Scientist: An arginine on a helix of the target, an IraD/Gp25-like domain-containing protein from Gammaproteobacteria, meets both the backbone and the side chains of a 71-residue minibinder.

The target is: MQGMNNETGKVIDSVSHLKQSIIDIITTPIGSRVMRRDYGCGLFSLIDSPVNATLIAGIRTSVIEALDRYEPRVKVRKVEVNSIESGVISISLEALYLLENRMFTLEDLKVEQR

The starting binder is: NNAGNYFSGLEVVYMANQYALLLRTEEDKEKLYEVAREYFEEHMNSQGEITVDEMTALIRLMRRTVRRLQQ

In silico complex, binder last:
């Protein structure tokens, strides 16, 4: 049916679209889309919070919740908060593309205030 | 520490608190907290942690519980 190179190229293209969708979800504050008021991620209410373990927990769980709700093609496998600086949160994640059973990563995803 | 793919009671409490905000009465909030606590206690490992899969399942369980309590 298909060669390894074709499959590899196709998987890379598919993952690029998944990454773009994930970035869009995580960087969209809930309530900010006129046609989809419930769409987005809840971590924006956390941006000005004191930096502590509770904040880290909130960021990590908000990402999982948003992706579980709005990106059904992936299963999140790992969420790390890399840094929190002056209104910018850096996140790395590992996810499984369910259709192709392939792992991929998003490194240094930055989330900022508007 | 495999912090990236494991979750502790801190994450569970955080998310339970967020879902509890959607409930009107303290009685309903208490029902949600009990569901989350029972799940966490049943599934946590010897380090007091659950996997990312278990955390995702718990989030789904809490979402369903809120819908039921809002009826």
């Amino acid at each position: 049916m298909q060669g390894m190179n074709n499959e590899t190229g196709k998987v890379i293209d598919s993952v690029s679209h998944l990454k773009q969708s994930i970035i869009d979800i995580i960087t969209t504050p809930i309530g900010s889309r006129v046609m989809r008021r419930d769409y987005g991620c809840g971590l924006f209410s956390l941006i000005d919070s004191p930096v502590n373990a509770t904040l880290i927990a909130g960021i990590r769980t908000s990402v999982i919740e948003a992706l579980d709700r709005y990106e059904p093609r992936v299963k999140v496998r790992k969420v790390e908060v890399n840094s929190i600086e002056s209104g910018v949160i850096s996140i790395s994640l590992e996810a499984l593309y369910l259709l192709e059973n392939r792992m991929f990563t998003l490194e240094d995803l930055k989330v900022e205030q508007r | 520490n495999n912090a990236g793919n494991y979750f502790s009671g801190l994450e569970v409490v955080y998310m339970a608190n967020q879902y509890a905000l959607l409930l009107r009465t303290e009685e309903d909030k208490e029902k949600l907290y009990e569901v989350a606590r029972e799940y966490f206690e049943e599934h946590m490992n010897s380090q007091g942690e659950i996997t990312v899969d278990e955390m995702t399942a718990l989030i789904r369980l809490m979402r369903r519980t809120v819908r039921r309590l809002q009826q």

How do they fit together?

Colleague: That arginine is the target's R60. The binder's opening loop reaches it and the strand carrying the target's V79, while binder helices 1 and 3 lie against the target's helical surface from A53 to R69. All structures and binding outcomes here are computed predictions, not measurements.

Scientist: Each variant builds on the parent, the best design so far. How does N5Q+V52W+T56N+I59K compare with the start?

Colleague: It is predicted to perform far worse, with no reliable placement on the target. In the parent, loop residue N5 rests against the target's K78, and on helix 3, V52 meets target R77, T56 meets D68, and I59 meets I64 and E65. A bulky tryptophan or a lysine in a nonpolar contact could be disruptive, but neither is tested alone.

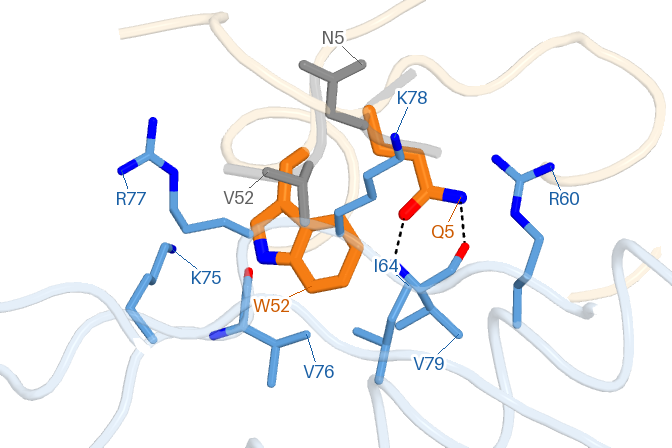
N5Q and V52W near target R60, I64, R77 and K78, with old side chains gray, new ones orange and target residues blue. These views use one predicted model apiece and draw its polar contacts as dashes; the text counts only contacts that most of the models share.

Scientist: Does V52Q+T56M hold onto the target as well as the parent?

Colleague: No, it is predicted to hold less well. Q52 keeps the contact with target R77 and hydrogen bonds to the backbone of V76, while M56 reaches target I64 as well as D68. The added contacts don't explain the loss, though longer, flexible side chains may cost more to fix in place.

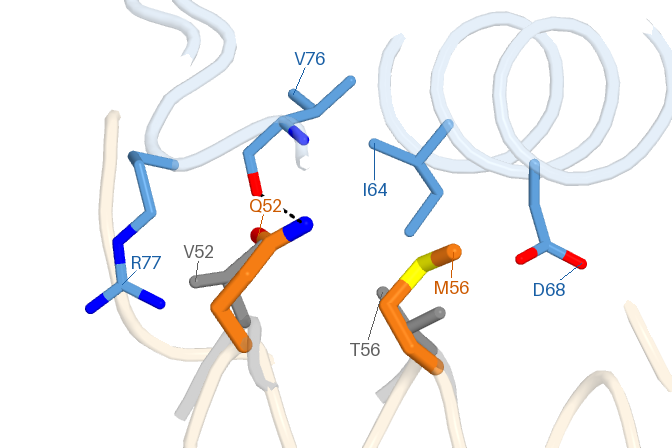
V52Q and T56M with target I64, D68, V76 and R77.

Scientist: What does G4Y+E11D do to complex formation?

Colleague: It is predicted to disfavor it strongly. The binder's G4 makes backbone hydrogen bonds to target R60 and V79, whereas Y4 only grazes R77. On helix 1, D11 still touches target A57 and T61 but loses the salt bridge to R60, probably because aspartate is shorter. Either loss could matter.

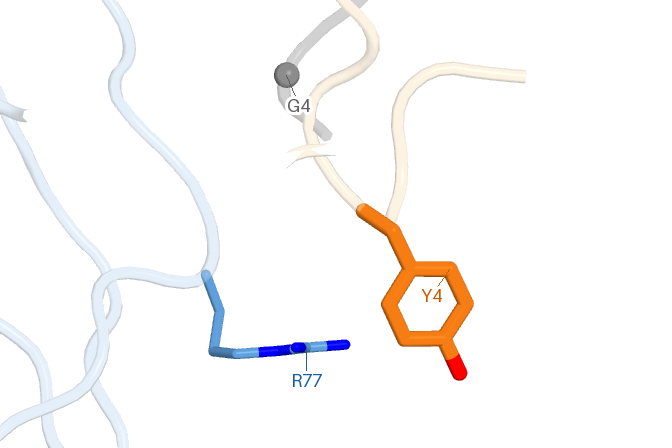
G4Y near target R77, with the old binder laid onto the new pose.

Scientist: If the binder carries M55F, does binding get stronger?

Colleague: Yes, it is predicted to strengthen. M55, on helix 3, hardly reaches the target's T61, while F55 packs against both T61 and I64. The rigid ring appears to cover nonpolar surface that methionine leaves open. This variant becomes the parent.

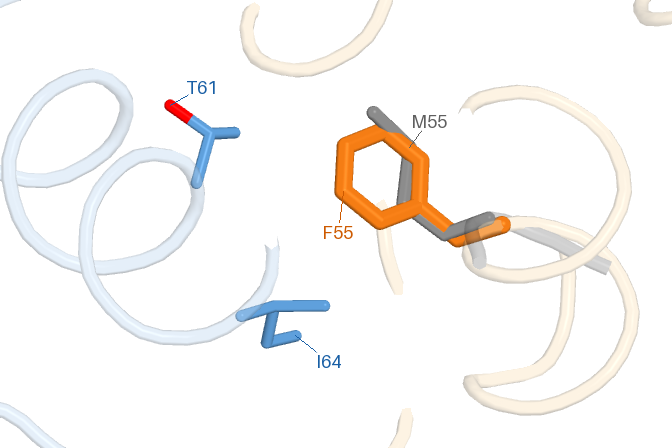
M55F with target T61 and I64.

Scientist: How does V13A+Y33K+M44K+A57E measure up?

Colleague: It probably matches the parent. These binder positions, in helix 1, helix 2, a loop and helix 3 respectively, make no lasting target contact before or after. Some contacts shift elsewhere, with no apparent net effect, and the substitutions are not kept.

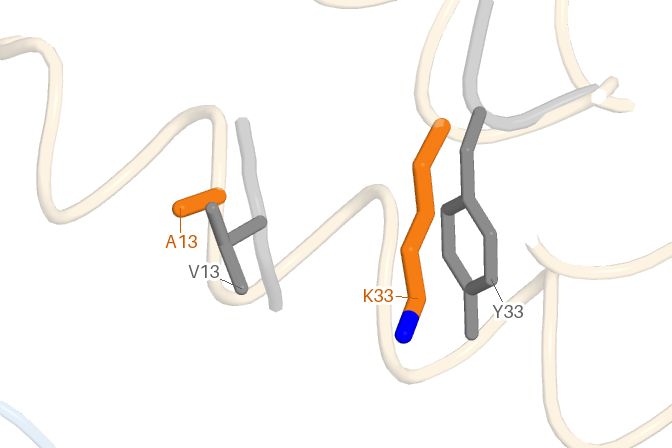
V13A and Y33K, with no target residue close enough to draw.

Scientist: Does N1D+A3W+Y19M+V52Q hold on as well?

Colleague: No, its predicted hold is far weaker. Binder position 1 stays clear of the target, but W3 settles against target K75, V76 and R77, and the loop rearranges, losing G4's bonds to target R60 and V79. M19 gives up the helix 1 tyrosine's hydrogen bond to target E65, and Q52 again bonds to the V76 backbone. The tryptophan may pull the loop out of register.

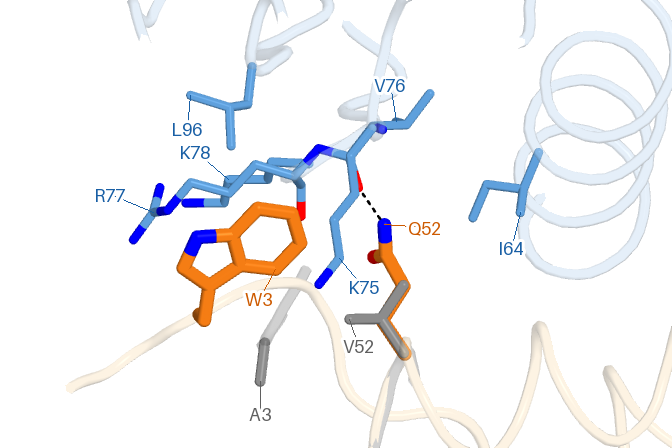
A3W and V52Q near target K75, V76 and R77, with the old binder laid onto the new pose.

Scientist: What should we expect for the complex with E11P+Y19F?

Colleague: Its formation is predicted to be heavily disfavored, and no dependable pose emerges. Proline removes the carboxylate that pairs with target R60 and, lacking a backbone NH, may distort helix 1. Phenylalanine removes the hydroxyl that bonds to target E65. This variant alone cannot separate the two.

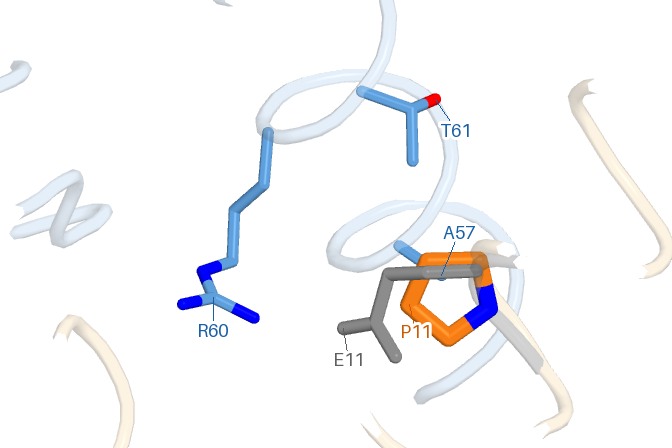
E11P near target A57, R60 and T61, with the variant laid onto the earlier design's pose.

Scientist: Would N5R+Y19F bind more strongly?

Colleague: Yes, stronger binding is predicted. R5 still lies against the target's K78, despite their like charges, and adds a salt bridge to target E94. F19 has no steady target contact. The new charge pair is the likelier source of the gain, and tolerance of F19 here points to proline as the trouble in E11P+Y19F. Both substitutions go into the parent.

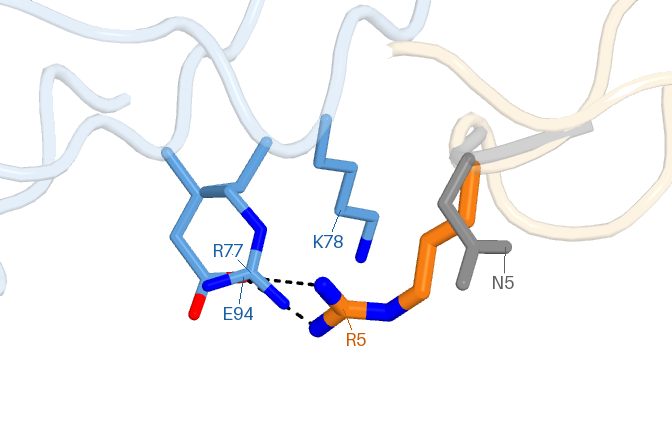
N5R with target R77, K78 and E94.

Scientist: How does F7A+V13A+Y33K+M44K compare with that parent?

Colleague: It probably outperforms it. Loop residue F7 packs against target R60 and I64, whereas A7 only brushes R60, and the binder's V52 now reaches I64. The other three positions remain off the interface. They were part of a neutral variant earlier, which hints that removing the ring relieves crowding, but F7A is not isolated. All four carry forward.

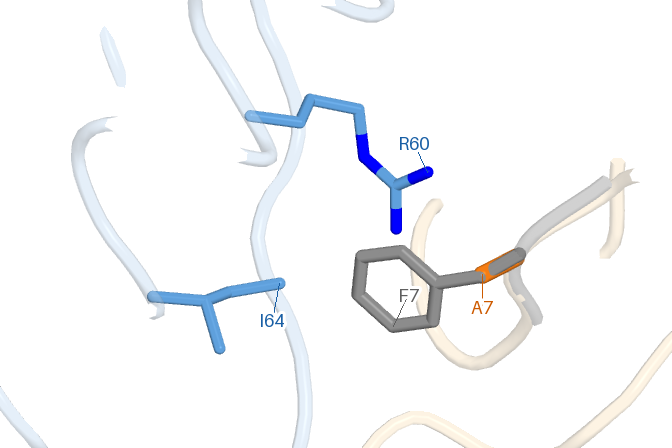
F7A with target R60 and I64.

Scientist: Does G4E+D53F keep its grip?

Colleague: No, the predicted grip is much poorer, without a convincing pose. Glutamate adds bulk and charge where the binder's loop bonds to target R60 and V79. On helix 3, D53 touches target K75 and forms a salt bridge with R77, which phenylalanine cannot do. Either change could be responsible.

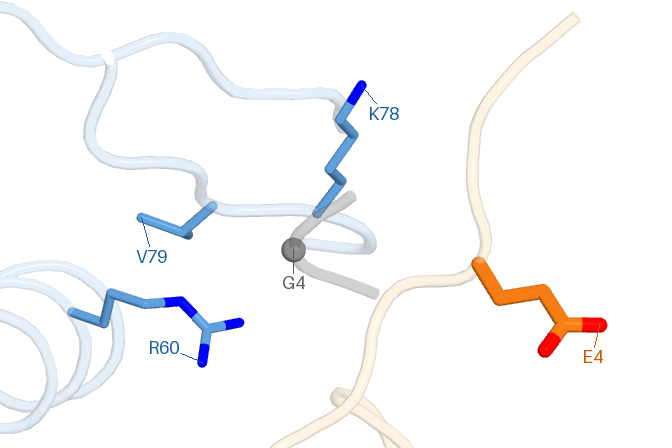
G4E near target R60, K78 and V79, with the variant laid onto the earlier design's pose.

Scientist: How does A3M+E11L+F55L+R63S affect complex formation?

Colleague: The prediction goes strongly against it, and the binder has no trustworthy placement. A3 has no steady contact to lose, but E11L removes the partner for target R60, and F55L shrinks the side chain over target T61 and I64. Serine also cannot replace the salt bridges from R63, on helix 3, to target E65 and D68. The blame may well be shared.

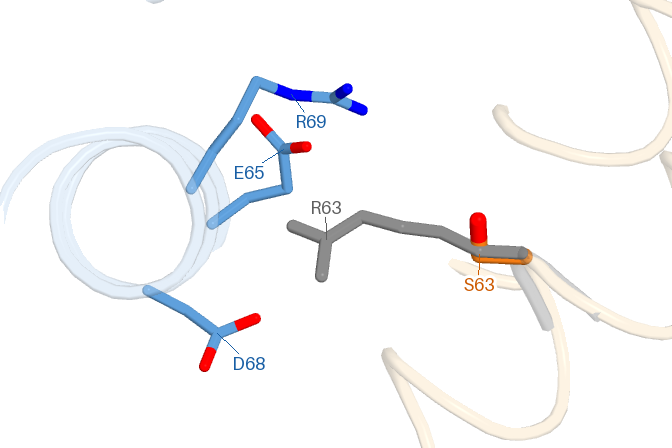
R63S near target E65, D68 and R69, with the variant laid onto the earlier design's pose.

Scientist: If the binder's own R60 changes, in R60L, does binding strengthen?

Colleague: No, it is predicted to weaken greatly. This helix 3 arginine lies along the target's D68 and forms a salt bridge with it, while leucine scarcely touches it. The binder's Y14 also shifts from target L46 toward T54 and A57. As a lone substitution, this is good evidence that the charge pair helps seat the binder.

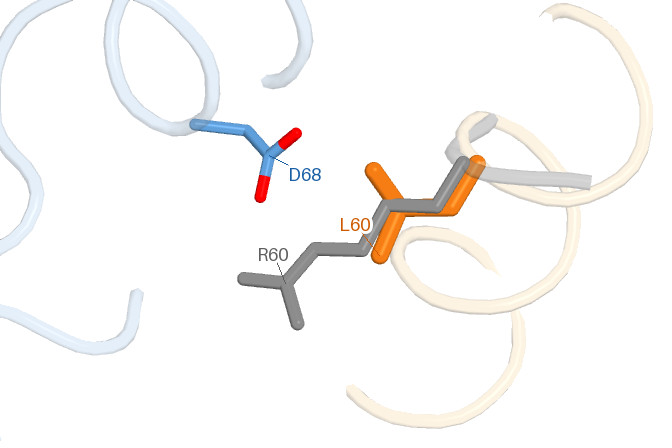
Binder R60L with target D68.

Scientist: How does A3H+R5E+F55M+R63I fare against the parent?

Colleague: It probably falls far short, with no credible pose. Besides changing the noncontacting A3, it puts a negative charge where R5 pairs with target E94, undoes the favorable M55F, and removes the charge facing target E65 and D68. Their separate costs are unknown.

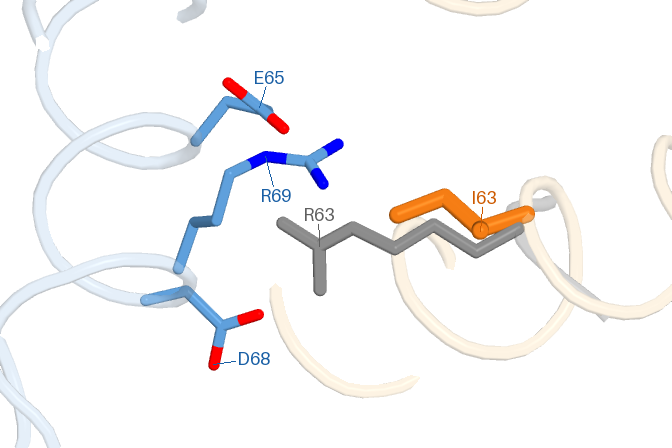
R63I near target E65, D68 and R69, with the variant laid onto the earlier design's pose.

Scientist: Does G4E+M15S+V52M+D53W hold on as well as the parent?

Colleague: No, it is predicted to hold far less well. E4 keeps the backbone bonds to target R60 and V79, so these do not strictly need glycine, but it sits near the like-charged target E80. S15, on helix 1, nearly loses target T61, and M52 loses V76. W53 packs against target K75, R77 and L96 and bonds to the V76 backbone, yet forfeits the R77 salt bridge. The extra packing apparently cannot make up for the rest.

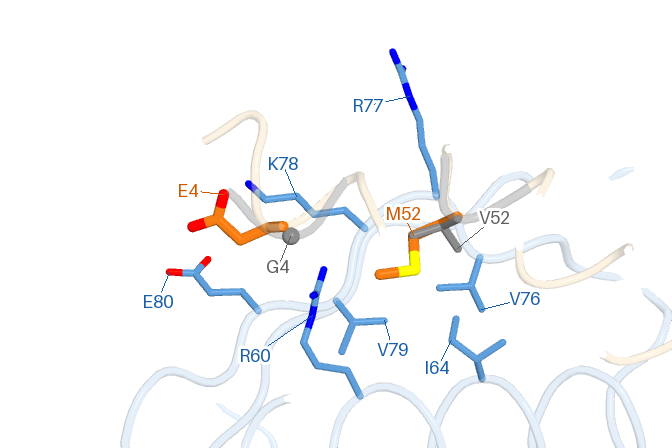
G4E and V52M with target R60, I64, V76, R77, V79 and E80.

Scientist: What is the outlook for the complex with E11L+M15N?

Colleague: Formation is predicted to be much less favorable, and the pose is uncertain. Leucine cannot pair with target R60, and asparagine is shorter and more polar than the methionine resting on target T61. Every variant replacing E11 does badly, although each carries other substitutions too.

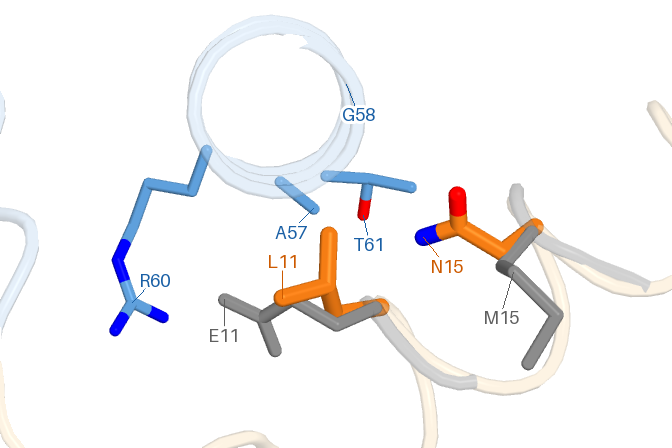
E11L and M15N near target A57, G58, R60 and T61, with the variant laid onto the earlier design's pose.

Scientist: Would I59S make binding stronger?

Colleague: No, predicted binding drops sharply. I59 packs against the target's I64 and E65, and serine trades that for a hydrogen bond to E65. Elsewhere, the binder's Y14 loses target L46, and its R60 no longer packs on target D68. A small polar group seems a poor replacement for this nonpolar bulk.

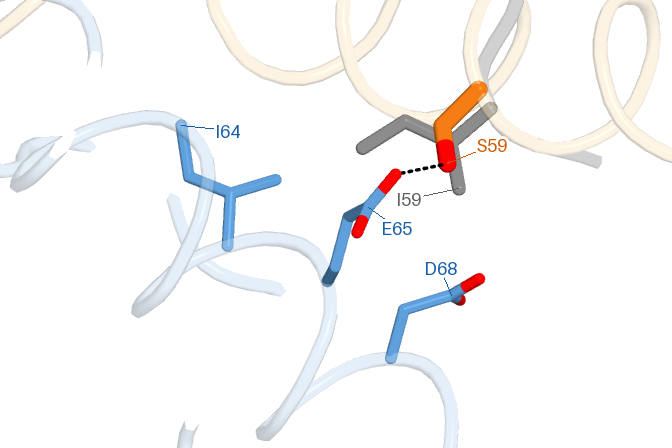
I59S with target I64, E65 and D68.

Scientist: Which design comes out best overall?

Colleague: The one carrying N5R+F7A+V13A+Y19F+Y33K+M44K+M55F. It is predicted to bind far better than the start, with a confidently modelled interface.

Its sequence is: NNAGRYASGLEVAYMANQFALLLRTEEDKEKLKEVAREYFEEHKNSQGEITVDEFTALIRLMRRTVRRLQQ

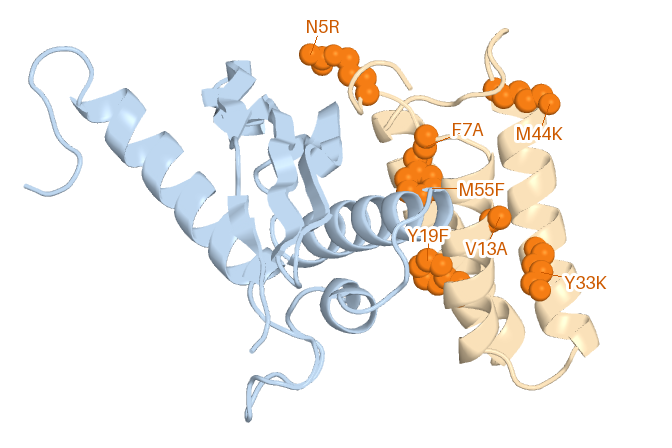
The whole final complex, with the target pale blue, the binder pale orange and side chains that differ from the start as orange spheres.

Scientist: So what does this target want from a binder?

Colleague: The predictions favor nonpolar packing bordered by matched charges. Single substitutions give the clearest evidence: an aromatic ring at binder position 55 over target T61 and I64, a hydrophobic side chain at 59 against I64, and arginine at 60 facing D68. Binder L10, Y14, M15, V52 and T56 complete the packing.

Combined substitutions suggest, less firmly, keeping binder E11 for target R60, R5 for E94, D53 for R77, and R63 for E65 and D68. They also favor glycine at 4, where the backbone bonds to target R60 and V79, and perhaps a small residue at 7. The predictions argue against proline at 11, bulk that displaces the opening loop, small polar groups in the nonpolar center, and trading salt bridges for hydrophobic side chains.